Mutating a minibinder against a YopX domain protein

The target is a YopX protein domain-containing protein from Bacillota. Its site consists mainly of strands and loops, and a 64-residue minibinder meets it with its third strand and first helix.

Target sequence: MNELKAPRAWYKPLSIMIQPKHVESINFETKVIGVYMEMEGRGFHRLRLSDFELMWPTGVKDQTGTSIYERDIAEQTYHVSFGNVHEGTEGSYDGHHIGEVVITSRGVCLRNPLHYSMDTDETKVVKAYKQVAGYRTKVIGNIYENPHLLDLSNEKLPC

Starting binder: DNNTLIVILVKQRKTKDPTTSRFNVFFGGKMYEIIIEGVNDPYDLLWTLQKPVKSLLKFIEEAQ

Modelled complex:
Amino acid sequence: MNELKAPRAWYKPLSIMIQPKHVESINFETKVIGVYMEMEGRGFHRLRLSDFELMWPTGVKDQTGTSIYERDIAEQTYHVSFGNVHEGTEGSYDGHHIGEVVITSRGVCLRNPLHYSMDTDETKVVKAYKQVAGYRTKVIGNIYENPHLLDLSNEKLPC
Amino acid sequence: DNNTLIVILVKQRKTKDPTTSRFNVFFGGKMYEIIIEGVNDPYDLLWTLQKPVKSLLKFIEEAQ
Repeated sequence: MNELKAPRAWYKPLSIMIQPKHVESINFETKVIGVYMEMEGRGFHRLRLSDFELMWPTGVKDQTGTSIYERDIAEQTYHVSFGNVHEGTEGSYDGHHIGEVVITSRGVCLRNPLHYSMDTDETKVVKAYKQVAGYRTKVIGNIYENPHLLDLSNEKLPC
Repeated sequence: DNNTLIVILVKQRKTKDPTTSRFNVFFGGKMYEIIIEGVNDPYDLLWTLQKPVKSLLKFIEEAQ
């Protein structure tokens, strides 16, 4: 049932994101890409492939059923609880990681994600590739349209 | 009591869910647990464990 899916494409000259359904064709021999977008009074263009950054689908869907693509920025939640074994939970909290989605030989991962804990302002970069778990992940942007989502410096000044 | 070295034994338990890590914390002759759901990377787990370990220590000291 799975079809070959078109990539998402970022058009660098105009900073325009082309969704996969608007990528009509890619010719890797001639290096020409056909896209639907409004430009110069026309809705379809054949452009140089080198002017685009392609982002392939990962094959994973996030918690809302949205397909996850390369270079998405995703938020992935975690939960911590602790307490005496016989008396039950003494405390708990949530946190999350925010990172860029990459496809690796080991699978779909967040690359060097930011680690957030809900009950502190502390944020840290985790120098690791963290596997994506779609059921607890939400796409929140991508590195081209939302680069600020990965900006650690806004969270750590002046600590 | 006096300044003694307090040794915290944290032992990871086997789980069926690869996204869940369970740790037994043996301290003061009692067993506690820490459950972490959604963090399996070894280094990230160590970072994540710091806070619940500190919280357990504080709770135990206040309950003396």

All structures here are computational predictions, and every outcome is calculated from the modelled interface rather than measured. Each round mutates the reference, the best design so far. Residues belong to the binder unless assigned to the target.

Problem: Does I36K make this a better or a worse binder?

Solution: A far worse one, by prediction. Ile36, on the third strand, rests against target Val80, while the lysine variant has no reliable pose. A charge probably suits this hydrophobic contact poorly.

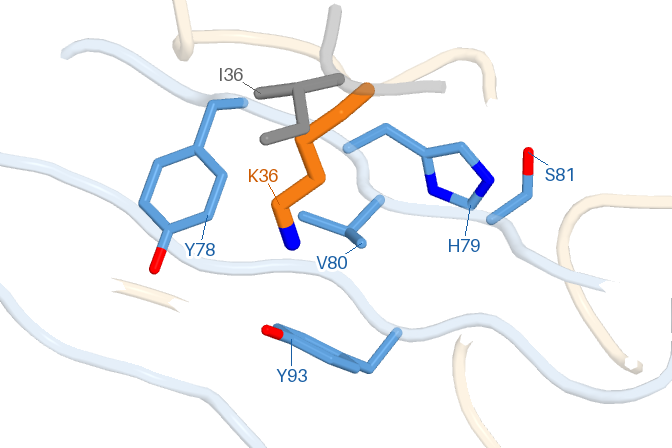
I36K laid onto the earlier pose, with the old side chain gray, the new one orange, and target residues including Tyr78 and Val80 blue. In every panel, a dashed line is a polar contact in that particular model; a bond that most other predictions lack is treated as absent in the text.

Problem: Does P52R make the binder bind better?

Solution: No, predicted binding is far worse. Pro52, in the helix, also lies against target Val80, and with arginine the binder cannot be placed confidently. The spot may be too tight for a long, charged side chain.

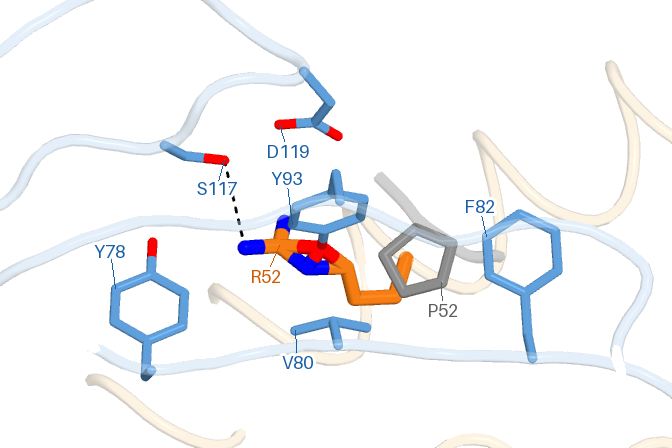
P52R near target Val80, Phe82 and Tyr93.

Problem: Would the D44K variant bind better or worse than the reference?

Solution: Far worse, as modelled. The helix residue Asp44 hydrogen-bonds to target His97 and His115 and forms a salt bridge with target Lys130. Reversing its charge leaves no dependable pose, plausibly because lysine cannot replace those polar interactions.

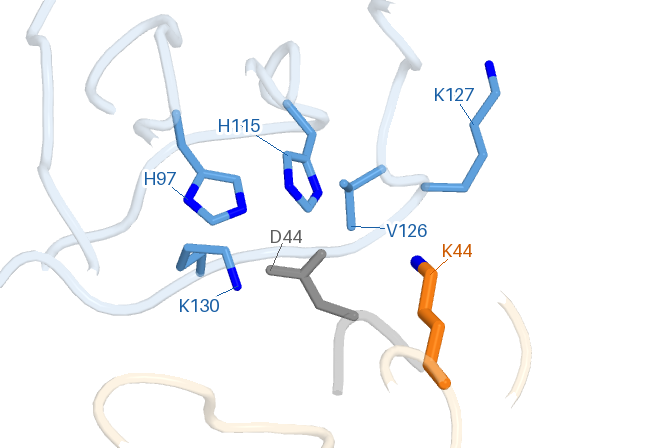
D44K laid onto the earlier pose, near target His97, His115 and Lys130.

Problem: Is binding lower or higher after I36G and D41A?

Solution: Much lower in the prediction, with the binder's placement uncertain. Glycine removes the side chain that meets target Val80, while alanine replaces a loop aspartate that only grazes target Ala128 and Lys130. Losing Ile36 seems the likelier cause, but neither mutation is tested alone.

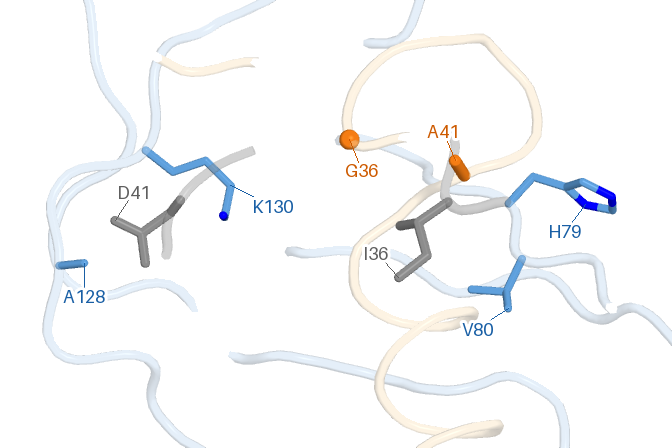
I36G and D41A laid onto the earlier pose, near target Val80, Ala128 and Lys130.

Problem: Say whether Y32Q with E33I raises binding.

Solution: It doesn't; computed binding falls sharply. On the strand, Tyr32 covers target Gly83 and Asn84, and Glu33 pairs its backbone with that glycine while touching target Val85. The variant gives no trustworthy pose, and the two effects cannot be separated.

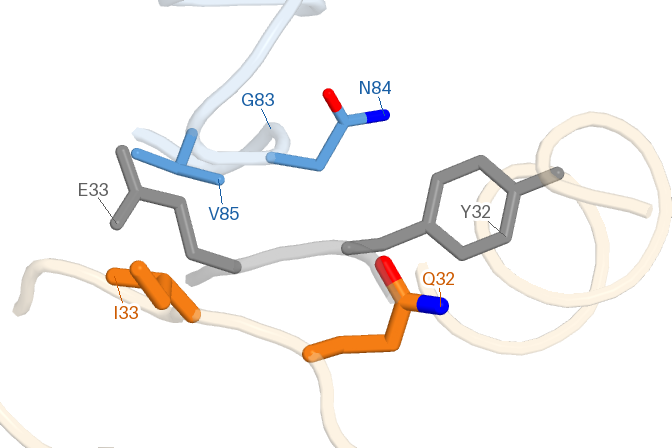
Y32Q and E33I near target Gly83, Asn84 and Val85.

Problem: Say whether S55K hurts or helps binding.

Solution: Neither, by prediction, so Ser55 stays. The serine contacts target Phe82 from the helix. Lysine keeps that contact, reaches target Tyr93 and forms a salt bridge with target Asp119, yet these additions bring no clear gain.

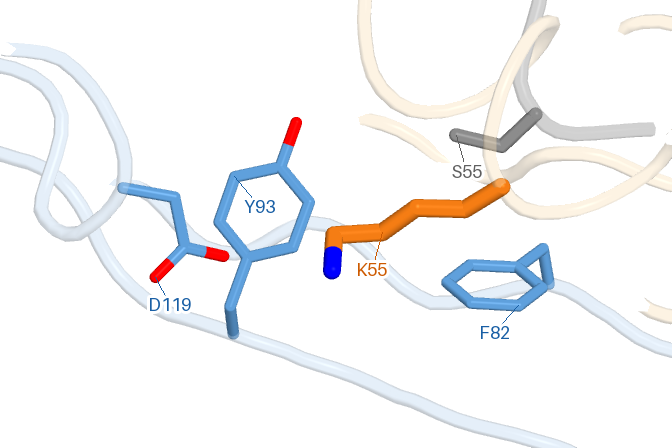
S55K near target Phe82, Tyr93 and Asp119.

Problem: Does Y32I turn this into a better or a worse binder?

Solution: A far worse predicted binder, with no settled pose. Isoleucine generally suits strands, so the loss suggests that the stretch at target Gly83 and Asn84 needs the broad, flat ring of Tyr32.

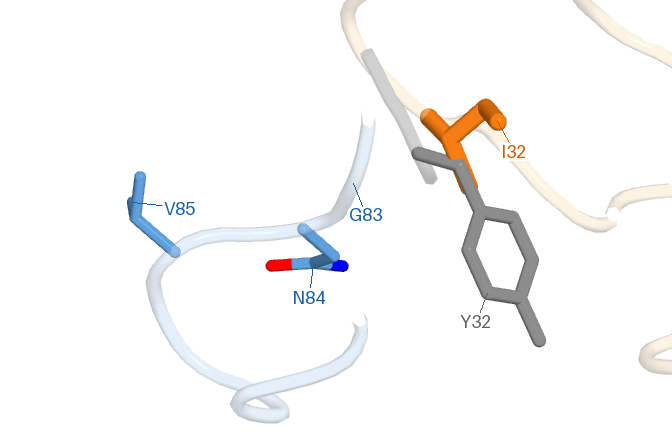
Y32I near target Gly83, Asn84 and Val85.

Problem: Does E37M improve binding?

Solution: No, it is expected to bind worse. Glu37, on the strand, lies against target His79 and pairs backbones with it. Methionine could in principle keep that hydrogen bond, but its pose is uncertain, so the contacts leave the loss unexplained.

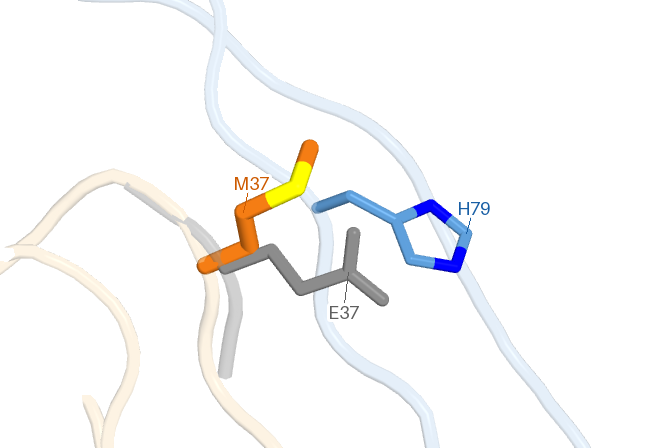
E37M near target His79.

Problem: Would the S55P variant bind better or worse than the reference?

Solution: Far worse, as computed. Ser55 touches target Phe82, whereas the proline variant has no reliable placement. Since lysine is tolerated here, the likely trouble is that proline lacks a backbone amide hydrogen and distorts the helix.

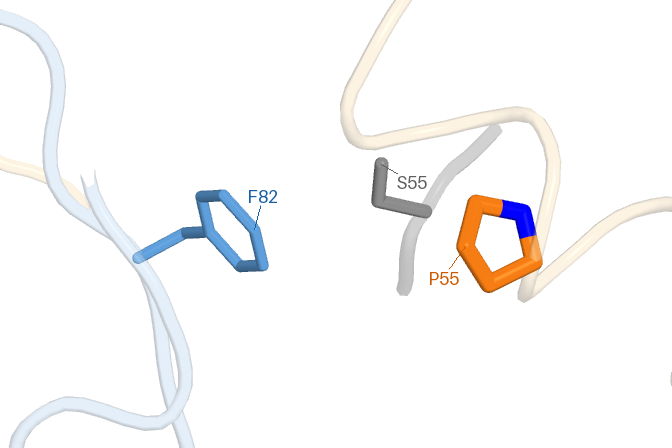
S55P laid onto the earlier pose, near target Phe82.

Problem: Is binding lower or higher after P52A?

Solution: Much higher by prediction, and this becomes the reference. Where proline presses on target Val80, alanine only brushes target Val80 and Tyr93. Elsewhere, Gly38 gains a backbone hydrogen bond to target Lys130 and Lys51 a salt bridge with target Glu122, although Asp44 loses its salt bridge. A small, helix-friendly residue probably lets the helix settle better.

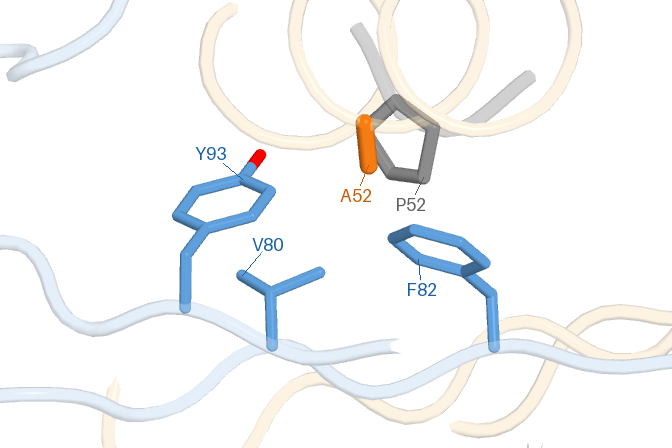
P52A near target Val80, Phe82 and Tyr93.

Problem: Say whether N40D with F59K raises binding.

Solution: It does in the model, and both are carried forward. In the loop, Asn40 hardly reaches target Lys130, while Asp40 forms a salt bridge with it. In the helix, Lys59 keeps phenylalanine's contact with target Phe82 and trades target Glu90 for Thr89. Lys30 also gains a salt bridge with target Glu87. Neither mutation can be credited alone.

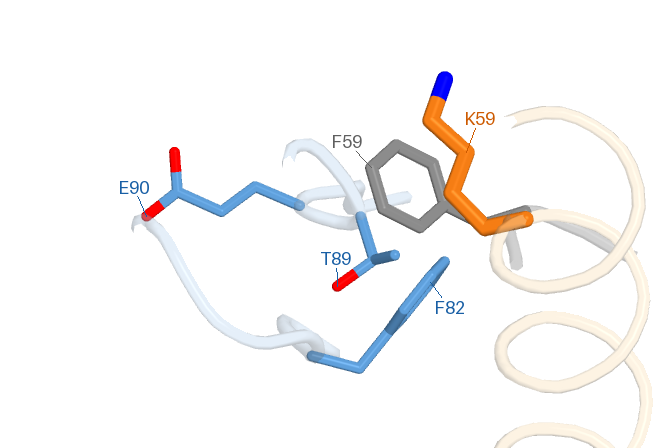
F59K near target Phe82, Thr89 and Glu90.

Problem: Say whether V39Y hurts or helps binding.

Solution: It hurts predicted binding greatly. Tyrosine retains valine's contact with target Tyr78 and reaches target His97 and His115, but its loop neighbors Gly38 and Asp40 lose their bonds to target Lys130. The larger ring seems to displace the loop.

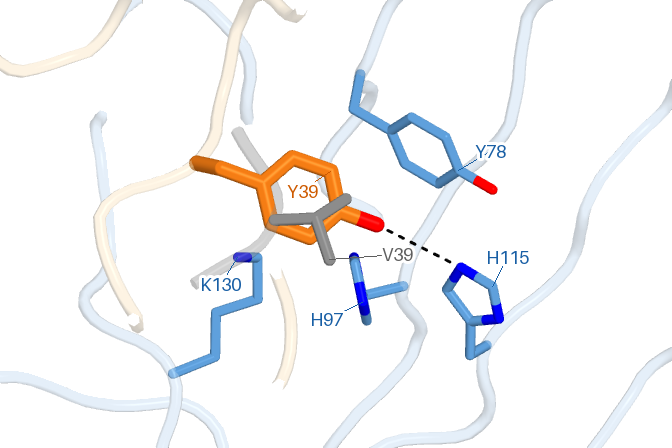
V39Y near target Tyr78, His97, His115 and Lys130.

Problem: Does D44T give a better or a worse binder?

Solution: A worse one, as modelled. Threonine still touches target His115 and Val126 but loses aspartate's hydrogen bonds to target His97 and His115. New interactions, including a salt bridge from Asp41 to target Lys130, apparently do not compensate.

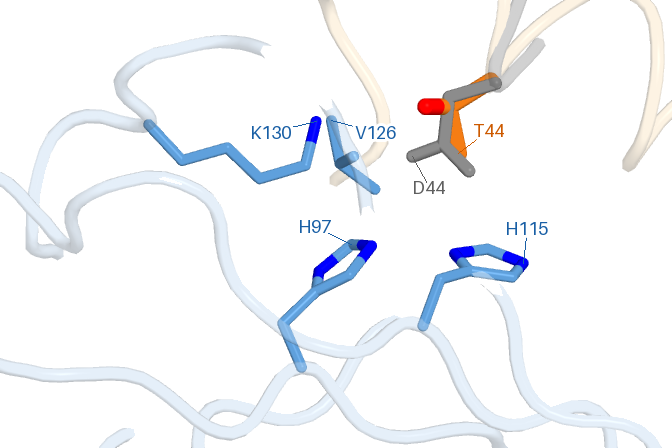
D44T near target His97, His115 and Val126.

Problem: Does P18T make the binder bind better?

Solution: Yes, predicted binding goes up, and the mutation joins the reference. Pro18 sits in a loop without lasting target contact. Threonine, which brings a hydroxyl and a free backbone amide, hydrogen-bonds to target Tyr135 and Arg136. Neighboring Asp17 now meets target Ala133 and Arg136, so the gain probably comes from a wider interface.

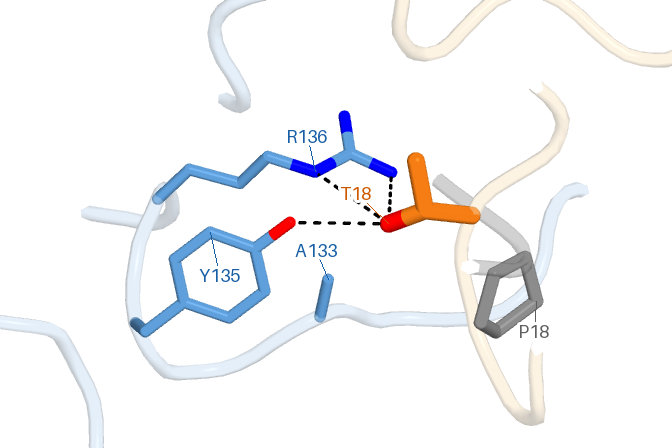
P18T near target Ala133, Tyr135 and Arg136, with the earlier binder laid onto the variant's pose.

Problem: Would a variant with D44W and W47N bind better or worse than the reference?

Solution: Worse, by prediction. Trp44 spreads over target residues including Pro113, Val126 and Ala128 but gives up aspartate's hydrogen bonds to the target histidines. One helical turn along, Asn47 loses tryptophan's packing against target His115, Glu122 and Lys124. Either loss could be responsible.

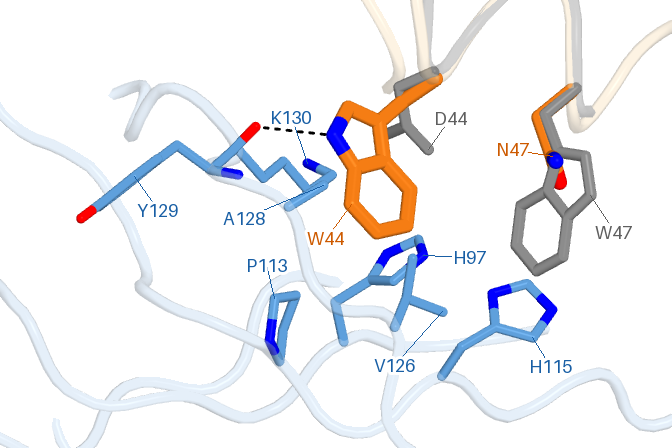
D44W and W47N with target His97, Pro113, His115 and Val126, the earlier binder laid onto the variant's pose.

Problem: Is binding lower or higher after E33V?

Solution: Neither; computed binding is essentially the same, and Glu33 stays. Both residues hydrogen-bond to target Gly83 backbone to backbone, which probably explains why this side-chain swap matters little.

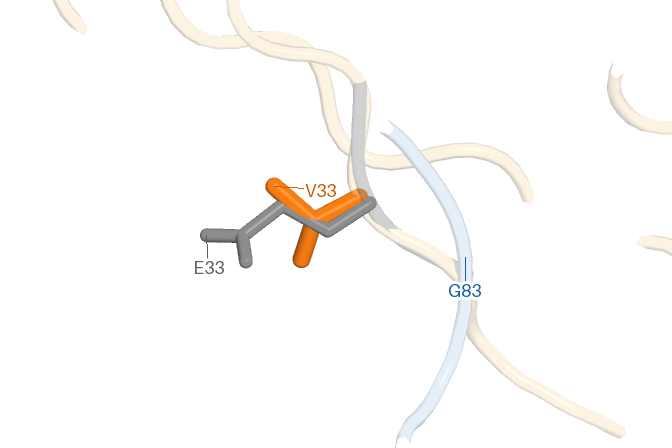
E33V near target Gly83.

Problem: Say whether I34W with L56M raises binding.

Solution: It doesn't; expected binding drops steeply. On the strand, Trp34 packs against target Val80 and Phe82, which isoleucine only skims. On the helix, Met56 keeps leucine's contact with target Phe82. However, Thr18 loses its hydrogen bonds to target Tyr135 and Arg136. Added bulk may shift the binder, though neither mutation is isolated.

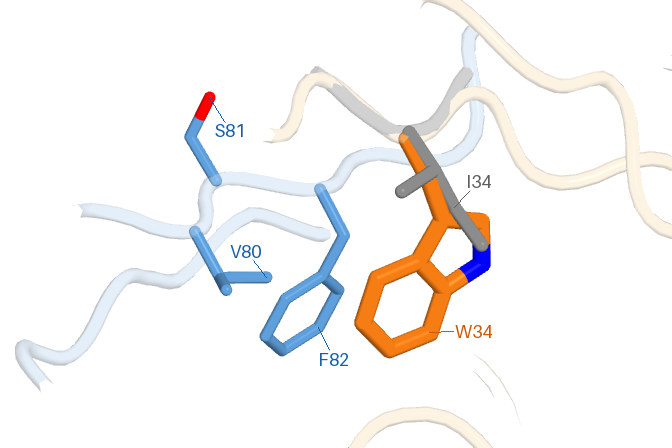
I34W near target Val80, Ser81 and Phe82.

Problem: Say whether W47K hurts or helps binding.

Solution: It hurts badly in the prediction. Trp47 lies across target His115, Glu122 and Lys124, while lysine finds no stable partner, and Asp17 and Gly38 lose backbone hydrogen bonds to the target. Asparagine also loses contact here, suggesting that this patch needs a broad ring.

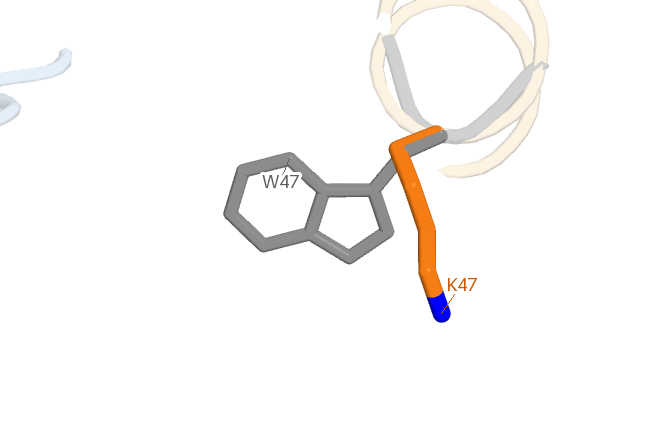
W47K, with the earlier binder laid onto the variant's pose.

The best design overall carries P18T, N40D, P52A and F59K, and is predicted to bind far better than the start.

Final binder: DNNTLIVILVKQRKTKDTTTSRFNVFFGGKMYEIIIEGVDDPYDLLWTLQKAVKSLLKKIEEAQ

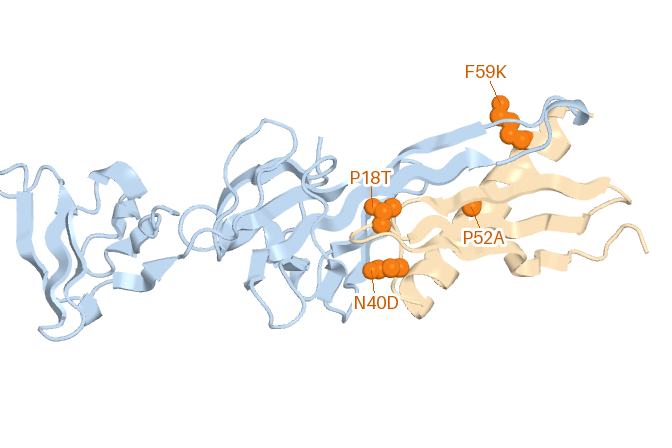
The final complex, with the target pale blue, the binder pale orange and the side chains that differ from the start as orange spheres.

The predictions favor a binder strand whose backbone at positions 33, 35 and 37 pairs with target Gly83, Ser81 and His79. Along it, they favor aromatic Tyr32, hydrophobic Ile36 against target Val80, and glutamate over methionine at 37, while position 33 accepts valine. On the helix, they favor Asp44 facing the target histidines, the large ring of Trp47 and a small alanine at 52. Loops contribute through hydrogen-bonding Thr18 and compact Val39, and acidic Asp40 is favored together with the helix's Lys59.

They disfavor proline at helix positions 52 and 55, long basic side chains at 36, 44, 47 and 52, a bulky ring at 39, and Trp34 combined with Met56. A mutation that adds local contacts can still lower predicted binding, so its effect on the rest of the interface needs checking too.